Minibinder design against a bacterial winged helix-turn-helix domain-containing protein

Target sequence: MFKERREYMTELNPFKDNDPAIIQRLVFNLLNKGGKYSSADISIKLHISDPRGHIAKLRQKGVPILDEWCVSELGNRYKRYFIL

Starting binder, 94 residues: EWLVRIRLYLAGRLRRPAIRLSDDARLLSMSFESEPAPAPPREPGRARIRVRPAGEPEREFSMYFAPNADSSDPGVRAMAEIIARRLARKLAAQ

A model of the two together, with the target as the first chain:
């Protein structure tokens, strides 16, 4: 049984040795550390304009990224992304 | 390599009973729903996971299967179920 998500996931590397996907690596490393992030949170933290495309590519690599719909204080719906 | 580690995890854990929500003193429910991947997909399949933490509103999560991890593969579906059960257990422990 996994005792902690971080120990389990830090042994996994979804990237091939010569994979040039630098931004995907940054997004993966952020999510893999834990926490839940909206696309806006990722954009601000990593200084990128559209994390959703990178998340889609990570999902194509087999990364088990979950999302949950949330509602802002203004009533707008948005997603938060996370890895267990 | 990454799928190899997931497969080793499944081999080590699939023989153990999953935590049943009814065995927890909290009032929790879980349902697991997955969509098949009907065509050579740009989009992977999706599992919708609904969890009702005790005394709280139901929450819904989505998880996606990778295109190269065929959704018809029993191992992929077992992996998604284990992840969904871990999600429900983690929420129940809050």
């Amino acid at each position: 049984m996994f005792k902690e998500r971080r120990e389990y996931m830090t042994e996994l590397n979804p990237f091939k040795d010569n994979d040039p996907a630098i931004i995907q690596r940054l997004v993966f490393n952020l999510l893999n550390k834990g926490g839940k992030y909206s696309s806006a949170d990722i954009s601000i933290k990593l200084h990128i304009s559209d994390p959703r495309g990178h998340i889609a590519k990570l999902r194509q690599k087999g990364v088990p990224i979950l999302d949950e719909w949330c509602v802002s204080e203004l009533g707008n719906r948005y997603k938060r992304y996370f890895i267990l | 390599e990454w799928l190899v580690r997931i497969r080793l995890y499944l081999a080590g854990r699939l023989r153990r009973p999953a935590i049943r929500l009814s065995d927890d003193a909290r009032l929790l429910s879980m349902s697991f729903e997955s969509e098949p991947a009907p065509a050579p997909p740009r989009e992977p399949g999706r599992a919708r996971i609904r969890v009702r933490p005790a005394g709280e509103p139901e929450r819904e999560f989505s998880m996606y299967f990778a295109p190269n991890a065929d959704s018809s593969d029993p191992g992929v579906r077992a992996m998604a179920e284990i992840i969904a059960r871990r999600l429900a257990r983690k929420l129940a422990a809050q």

The site centered on the target's strands around Leu66, Asp67, Glu68 and Phe82. On binder strand 5, Ser62 hydrogen-bonded backbone to backbone with target Asp67, and Arg59 formed a salt bridge with target Glu68. Binder Phe61, Met63 and Tyr64 packed against target Glu68/Phe82, Leu66 and Arg59, respectively. The binder's helix lay across target Pro64, Phe82 and Leu84. All structures and outcomes here were computed, and none was confirmed by experiment.

Trial 1 changed binder Arg59 to Tyr, Phe61 to Lys and Arg86 to Trp, and ranked far lower than the starting design. No reliable complex emerged. Losing the salt bridge to target Glu68 or the ring against Phe82 could explain this, as could the bulky tryptophan near Leu84.

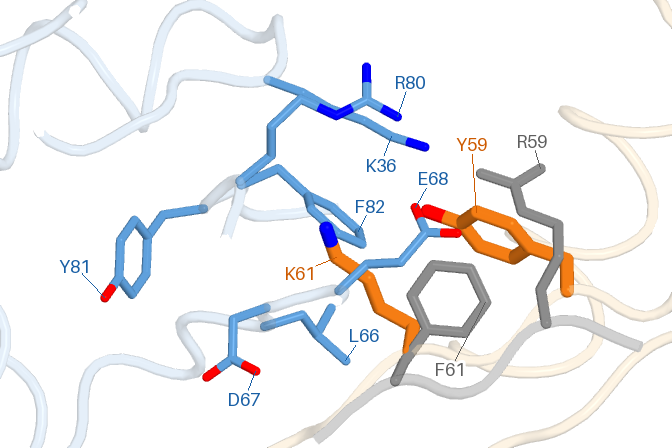
Phe61 to Lys and Arg59 to Tyr, overlaid on the earlier pose near target Glu68 and Phe82, with old side chains gray, new ones orange and target residues blue. Here and below, any dashes link polar atoms that lie close in one sampled model; the text counts only contacts that most of the models share.

Trial 2, Met79 to Tyr in the binder's helix, was favored by the calculation. Methionine had made no consistent target contact, whereas tyrosine packed against target Pro64. Aromatic rings stack well on proline, which probably explained the gain. This design became the incumbent, the best so far and the base for further mutations.

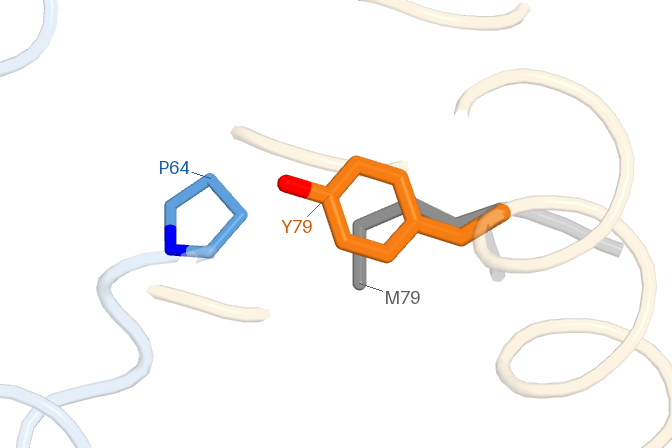
Met79 to Tyr beside target Pro64.

In trial 3, binder Ser62 to Asn, Ile83 to Phe and Leu87 to Ile gave much lower predicted affinity. The binder's placement became uncertain. Ser62 had paired with target Asp67, Ile83 had touched Leu66, and Leu87 had covered Phe82 and Leu84. Asparagine suits strands poorly, and the reshaped helix side chains may have fitted badly.

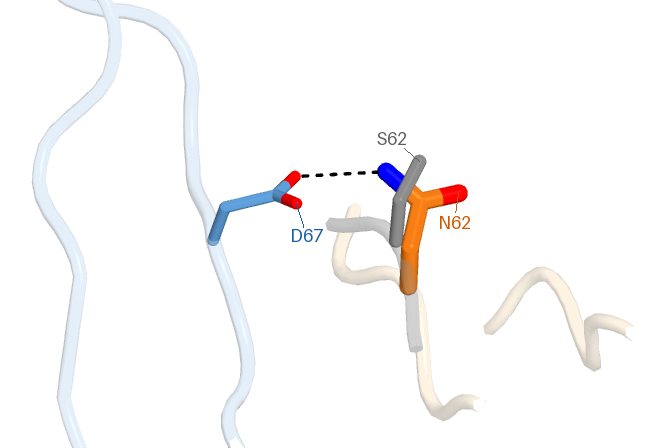
Ser62 to Asn beside target Asp67.

Trial 4 combined binder Arg5 to Glu, Tyr9 to Leu and Tyr64 to Gln, and was expected to be a much stronger binder. Position 5 made no stable contact either way, position 9 lost its packing on target Tyr8, and Gln64 lay against target Arg59 as the tyrosine had. The pose shifted: binder Phe61 and Leu87 gained target Leu66, while binder Ile83 moved from Leu66 to Leu84. Better hydrophobic seating may have been responsible, though no single mutation could be credited. All three were carried forward.

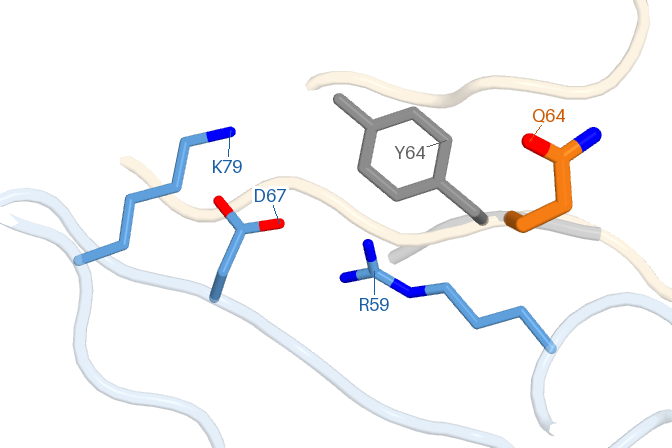
Tyr64 to Gln with target Arg59, Asp67 and Lys79.

Binder Ser29 to Gly and Ile82 to Glu, in trial 5, ranked higher. Position 29, on strand 3, had no lasting target contact, and Glu82, on the helix, only grazed target Met9. The pose moved again, bringing binder Arg86 against Met9. That added packing may have helped, and both mutations entered the incumbent.

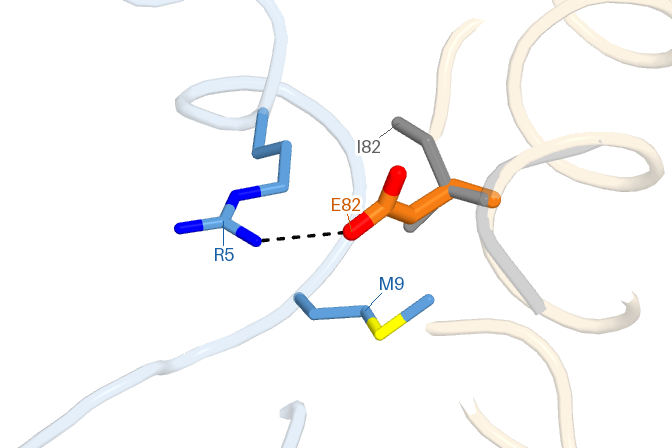
Ile82 to Glu near target Arg5 and Met9, with the old binder overlaid on the new pose.

Trial 6 changed binder Phe61 to Tyr, Tyr79 to Met and Glu82 to Ile, and was strongly disfavored. It yielded no dependable pose. Phe61 had been seated on target Leu66, Glu68 and Phe82, where a hydroxyl might fit poorly. The other mutations reversed earlier changes, although Tyr79 no longer touched the target consistently and Glu82 did so only lightly.

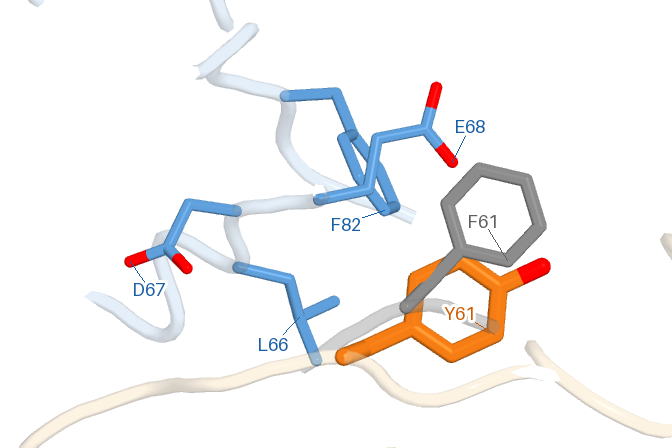
Phe61 to Tyr among target Leu66, Glu68 and Phe82.

With binder Tyr79 to His, Arg86 to Tyr and Leu87 to Phe, trial 7 was far inferior by the score. The complex could not be modelled with confidence. Arg86 had packed on target Met9 and Leu84, and Leu87 on Leu66, Phe82 and Leu84. Rigid rings may have crowded this patch, but their effects were not separated from that of His79.

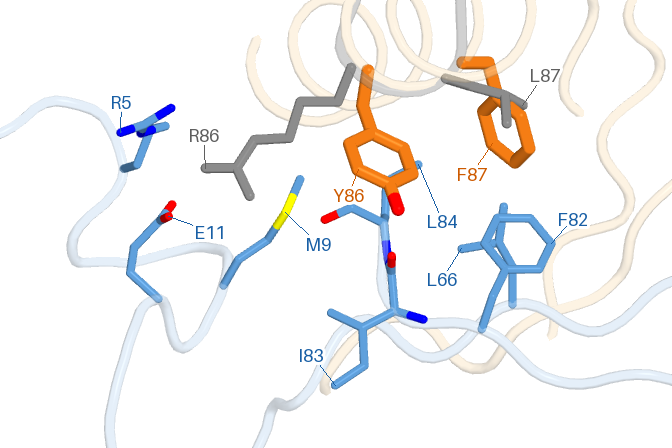
Arg86 to Tyr and Leu87 to Phe, overlaid on the earlier pose near target Met9, Leu66, Phe82 and Leu84.

Trial 8, Ser22 to Thr in a binder loop, left predicted affinity about the same. Neither residue engaged the target, so the extra methyl group presumably mattered little. Serine stayed.

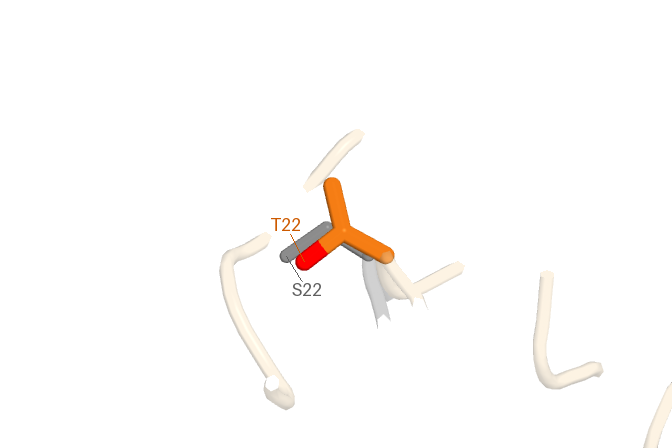
Ser22 to Thr, with no target residue close enough to draw.

Trial 9 tested binder Phe61 to Tyr alone and ranked lower. The ring still packed on target Leu66, Glu68 and Phe82, but binder Arg59 lost its salt bridge to Glu68 and binder Gln94 its hydrogen bond to target Lys36. The hydroxyl may have disturbed the fit enough to break these links. The larger drop in trial 6 suggested that the reversions there had also hurt.

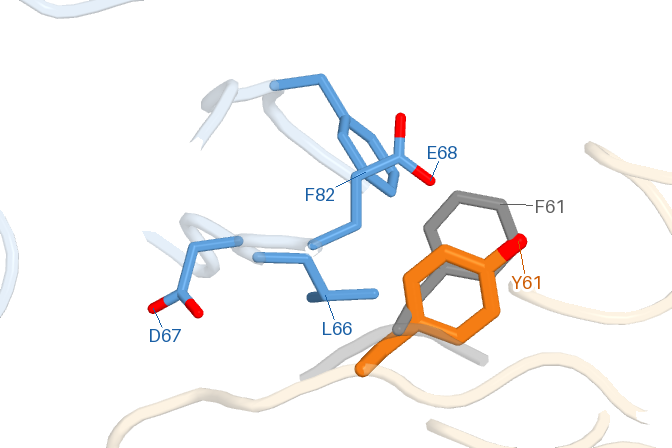
Phe61 to Tyr with target Leu66, Asp67, Glu68 and Phe82.

In trial 10, the binder loop mutations Glu43 to Leu and Ala66 to Pro were disfavored. Position 43 remained out of contact. Ala66 had brushed target Gly62, whereas Pro66 packed on target Tyr8 in a shifted pose, joined by binder Asp73 and Val76. Binder Arg46 lost its salt bridge to target Asp67, binder Pro67 left target Gln60, and binder Lys90 left target Leu84. The new contacts apparently did not repay those losses.

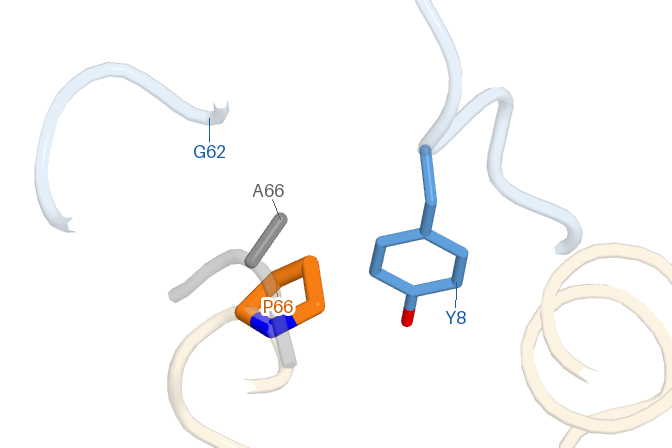
Ala66 to Pro near target Tyr8 and Gly62.

Trial 11, binder Met30 to Glu with Ile83 to Val, was expected to be a far weaker binder. No convincing pose was found. The shorter valine may have lost isoleucine's packing on target Leu84. Met30 had no regular target contact, though a charge on strand 3 could have unsettled the binder's fold.

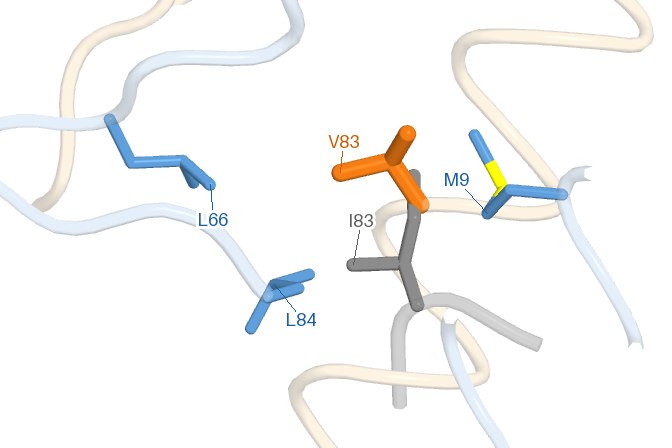
Ile83 to Val near target Met9, Leu66 and Leu84.

Trial 12 paired binder Ile19 to Tyr with Ile83 to Val and ranked far lower. Position 19, on strand 2, stayed out of contact. Val83 only just reached target Leu84, the pose shifted, and binder Gln94 lost its hydrogen bond to target Lys36. This suggested that isoleucine's extra carbon mattered, although valine was never tested alone.

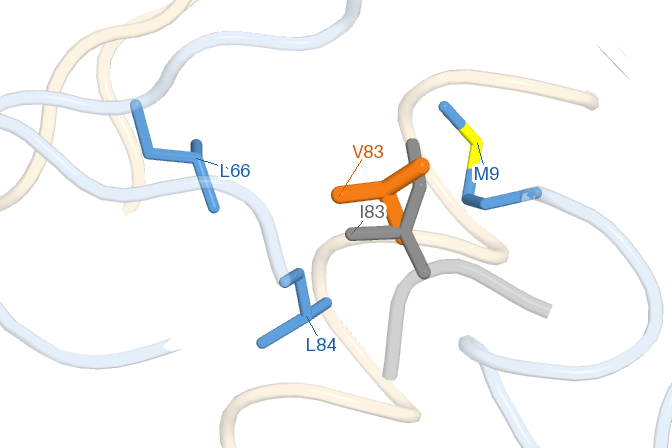
Ile83 to Val with target Leu84 and nearby Met9 and Leu66.

Binder Glu56 to Gly, in trial 13, ranked about level with the incumbent and was not kept. This loop position lay outside the interface before and after, which probably explained its tolerance.

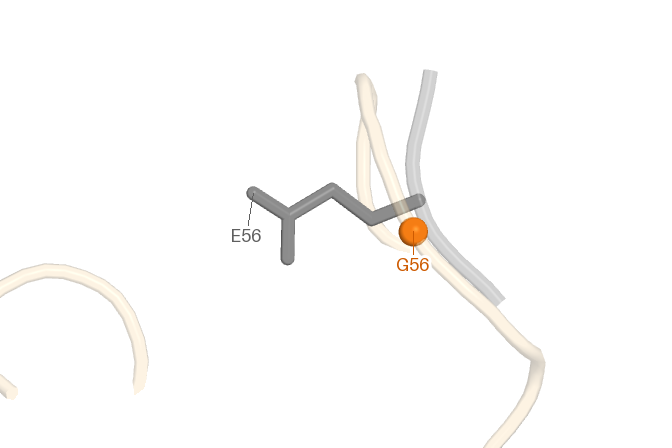
Glu56 to Gly, with no target residue near enough to show.

For trial 14, binder Phe61 to Gln and Ala78 to Ile, predicted affinity was much lower. The pose was unreliable. Ala78, on the helix, had made no stable target contact. The likelier cause was replacing the ring against target Leu66 and Phe82 with a polar amide, consistent with the other substitutions at position 61.

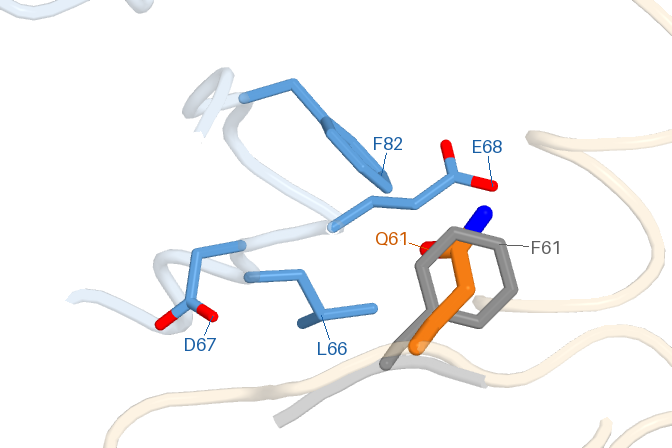
Phe61 to Gln, overlaid on the earlier pose near target Leu66, Glu68 and Phe82.

Trial 15 changed binder Arg46 to Leu, Arg59 to His and Lys90 to Glu, and the calculation strongly disfavored it. No trustworthy complex resulted. The arginines had formed salt bridges with target Asp67 and Glu68, respectively, despite nearby positive target residues. Lys90 had packed on target Phe82 and Leu84 and hydrogen-bonded to the backbone of target Ile83. Glutamate cannot normally donate that bond, but any of these losses could have mattered.

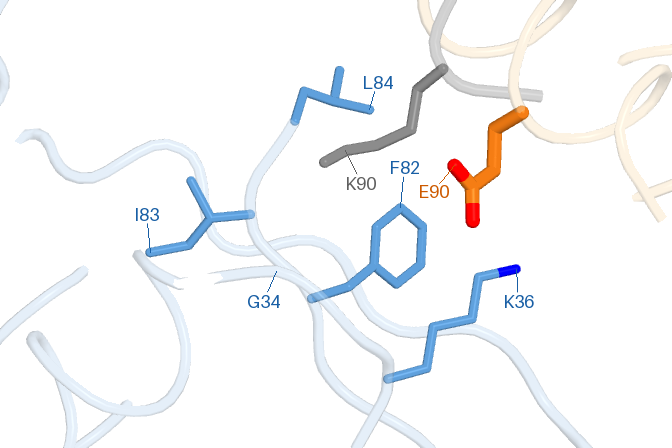
Lys90 to Glu near target Phe82, Ile83 and Leu84.

Trial 16, binder Leu27 to Gly, Gln64 to Tyr and Tyr79 to Leu, was much inferior by the score. Its placement was uncertain. Only Gln64 had consistently touched the target, at Arg59, and tyrosine had packed there in earlier designs, so the contacts did not explain the drop.

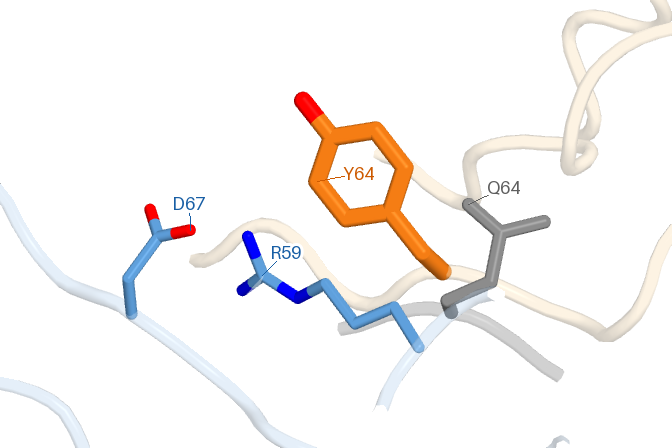
Gln64 to Tyr near target Arg59 and Asp67.

Trial 17, binder Arg86 to Trp alone, ranked far lower. This mutation was enough to leave the pose undetermined. Arginine's flexible chain had lain against target Met9 and Leu84, where a broad, rigid ring probably could not settle. The tyrosine in trial 7 may have had the same difficulty.

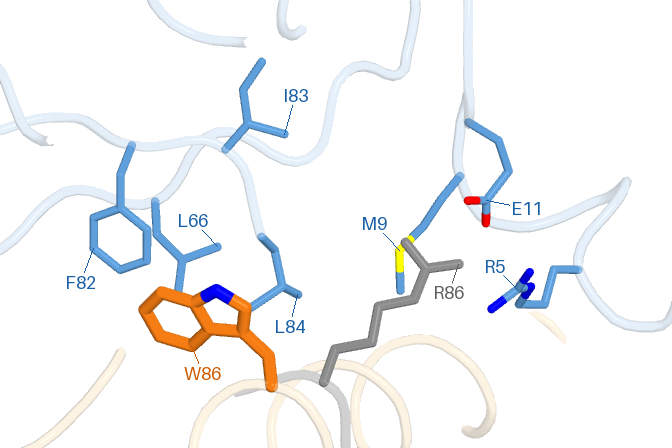
Arg86 to Trp, overlaid on the earlier pose near target Met9, Glu11 and Leu84.

The best design came from trial 5 and carried Arg5 to Glu, Tyr9 to Leu, Ser29 to Gly, Tyr64 to Gln, Met79 to Tyr and Ile82 to Glu. It ranked far higher than the start, with a confidently predicted interface.

Final binder: EWLVEIRLLLAGRLRRPAIRLSDDARLLGMSFESEPAPAPPREPGRARIRVRPAGEPEREFSMQFAPNADSSDPGVRAYAEEIARRLARKLAAQ

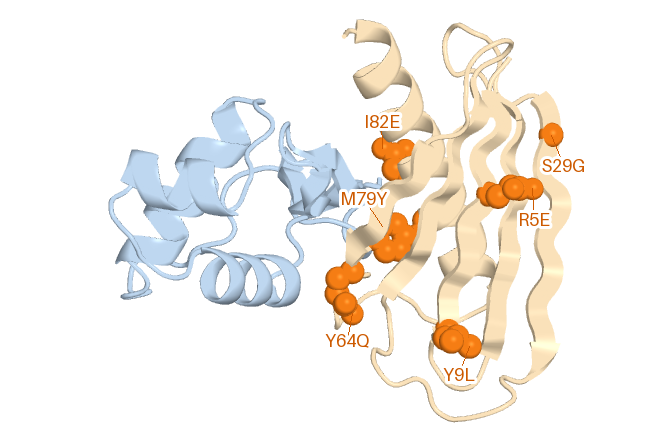
The final complex, with the target pale blue, the binder pale orange and side chains that differ from the start as orange spheres.

Overall, the predictions favored a binder that paired its strand with target Asp67 through Ser62 and covered target Leu66, Phe82 and Leu84 with Phe61, Met63, Ile83 and Leu87. Around that hydrophobic center, they favored long, positive binder side chains: Arg46 and Arg59 for target Asp67 and Glu68, Arg86 against target Met9, and Lys90 reaching the target Ile83 backbone. At the edges, binder Gln64, Pro67 and Gln94 met target Arg59, Gln60 and Lys36. The clearest things to avoid, each tested alone, were a hydroxyl on the ring at binder position 61 and tryptophan at 86. Shortening binder Ile83, reshaping Leu87 and removing the positive charges were also disfavored, though only in combination with other mutations.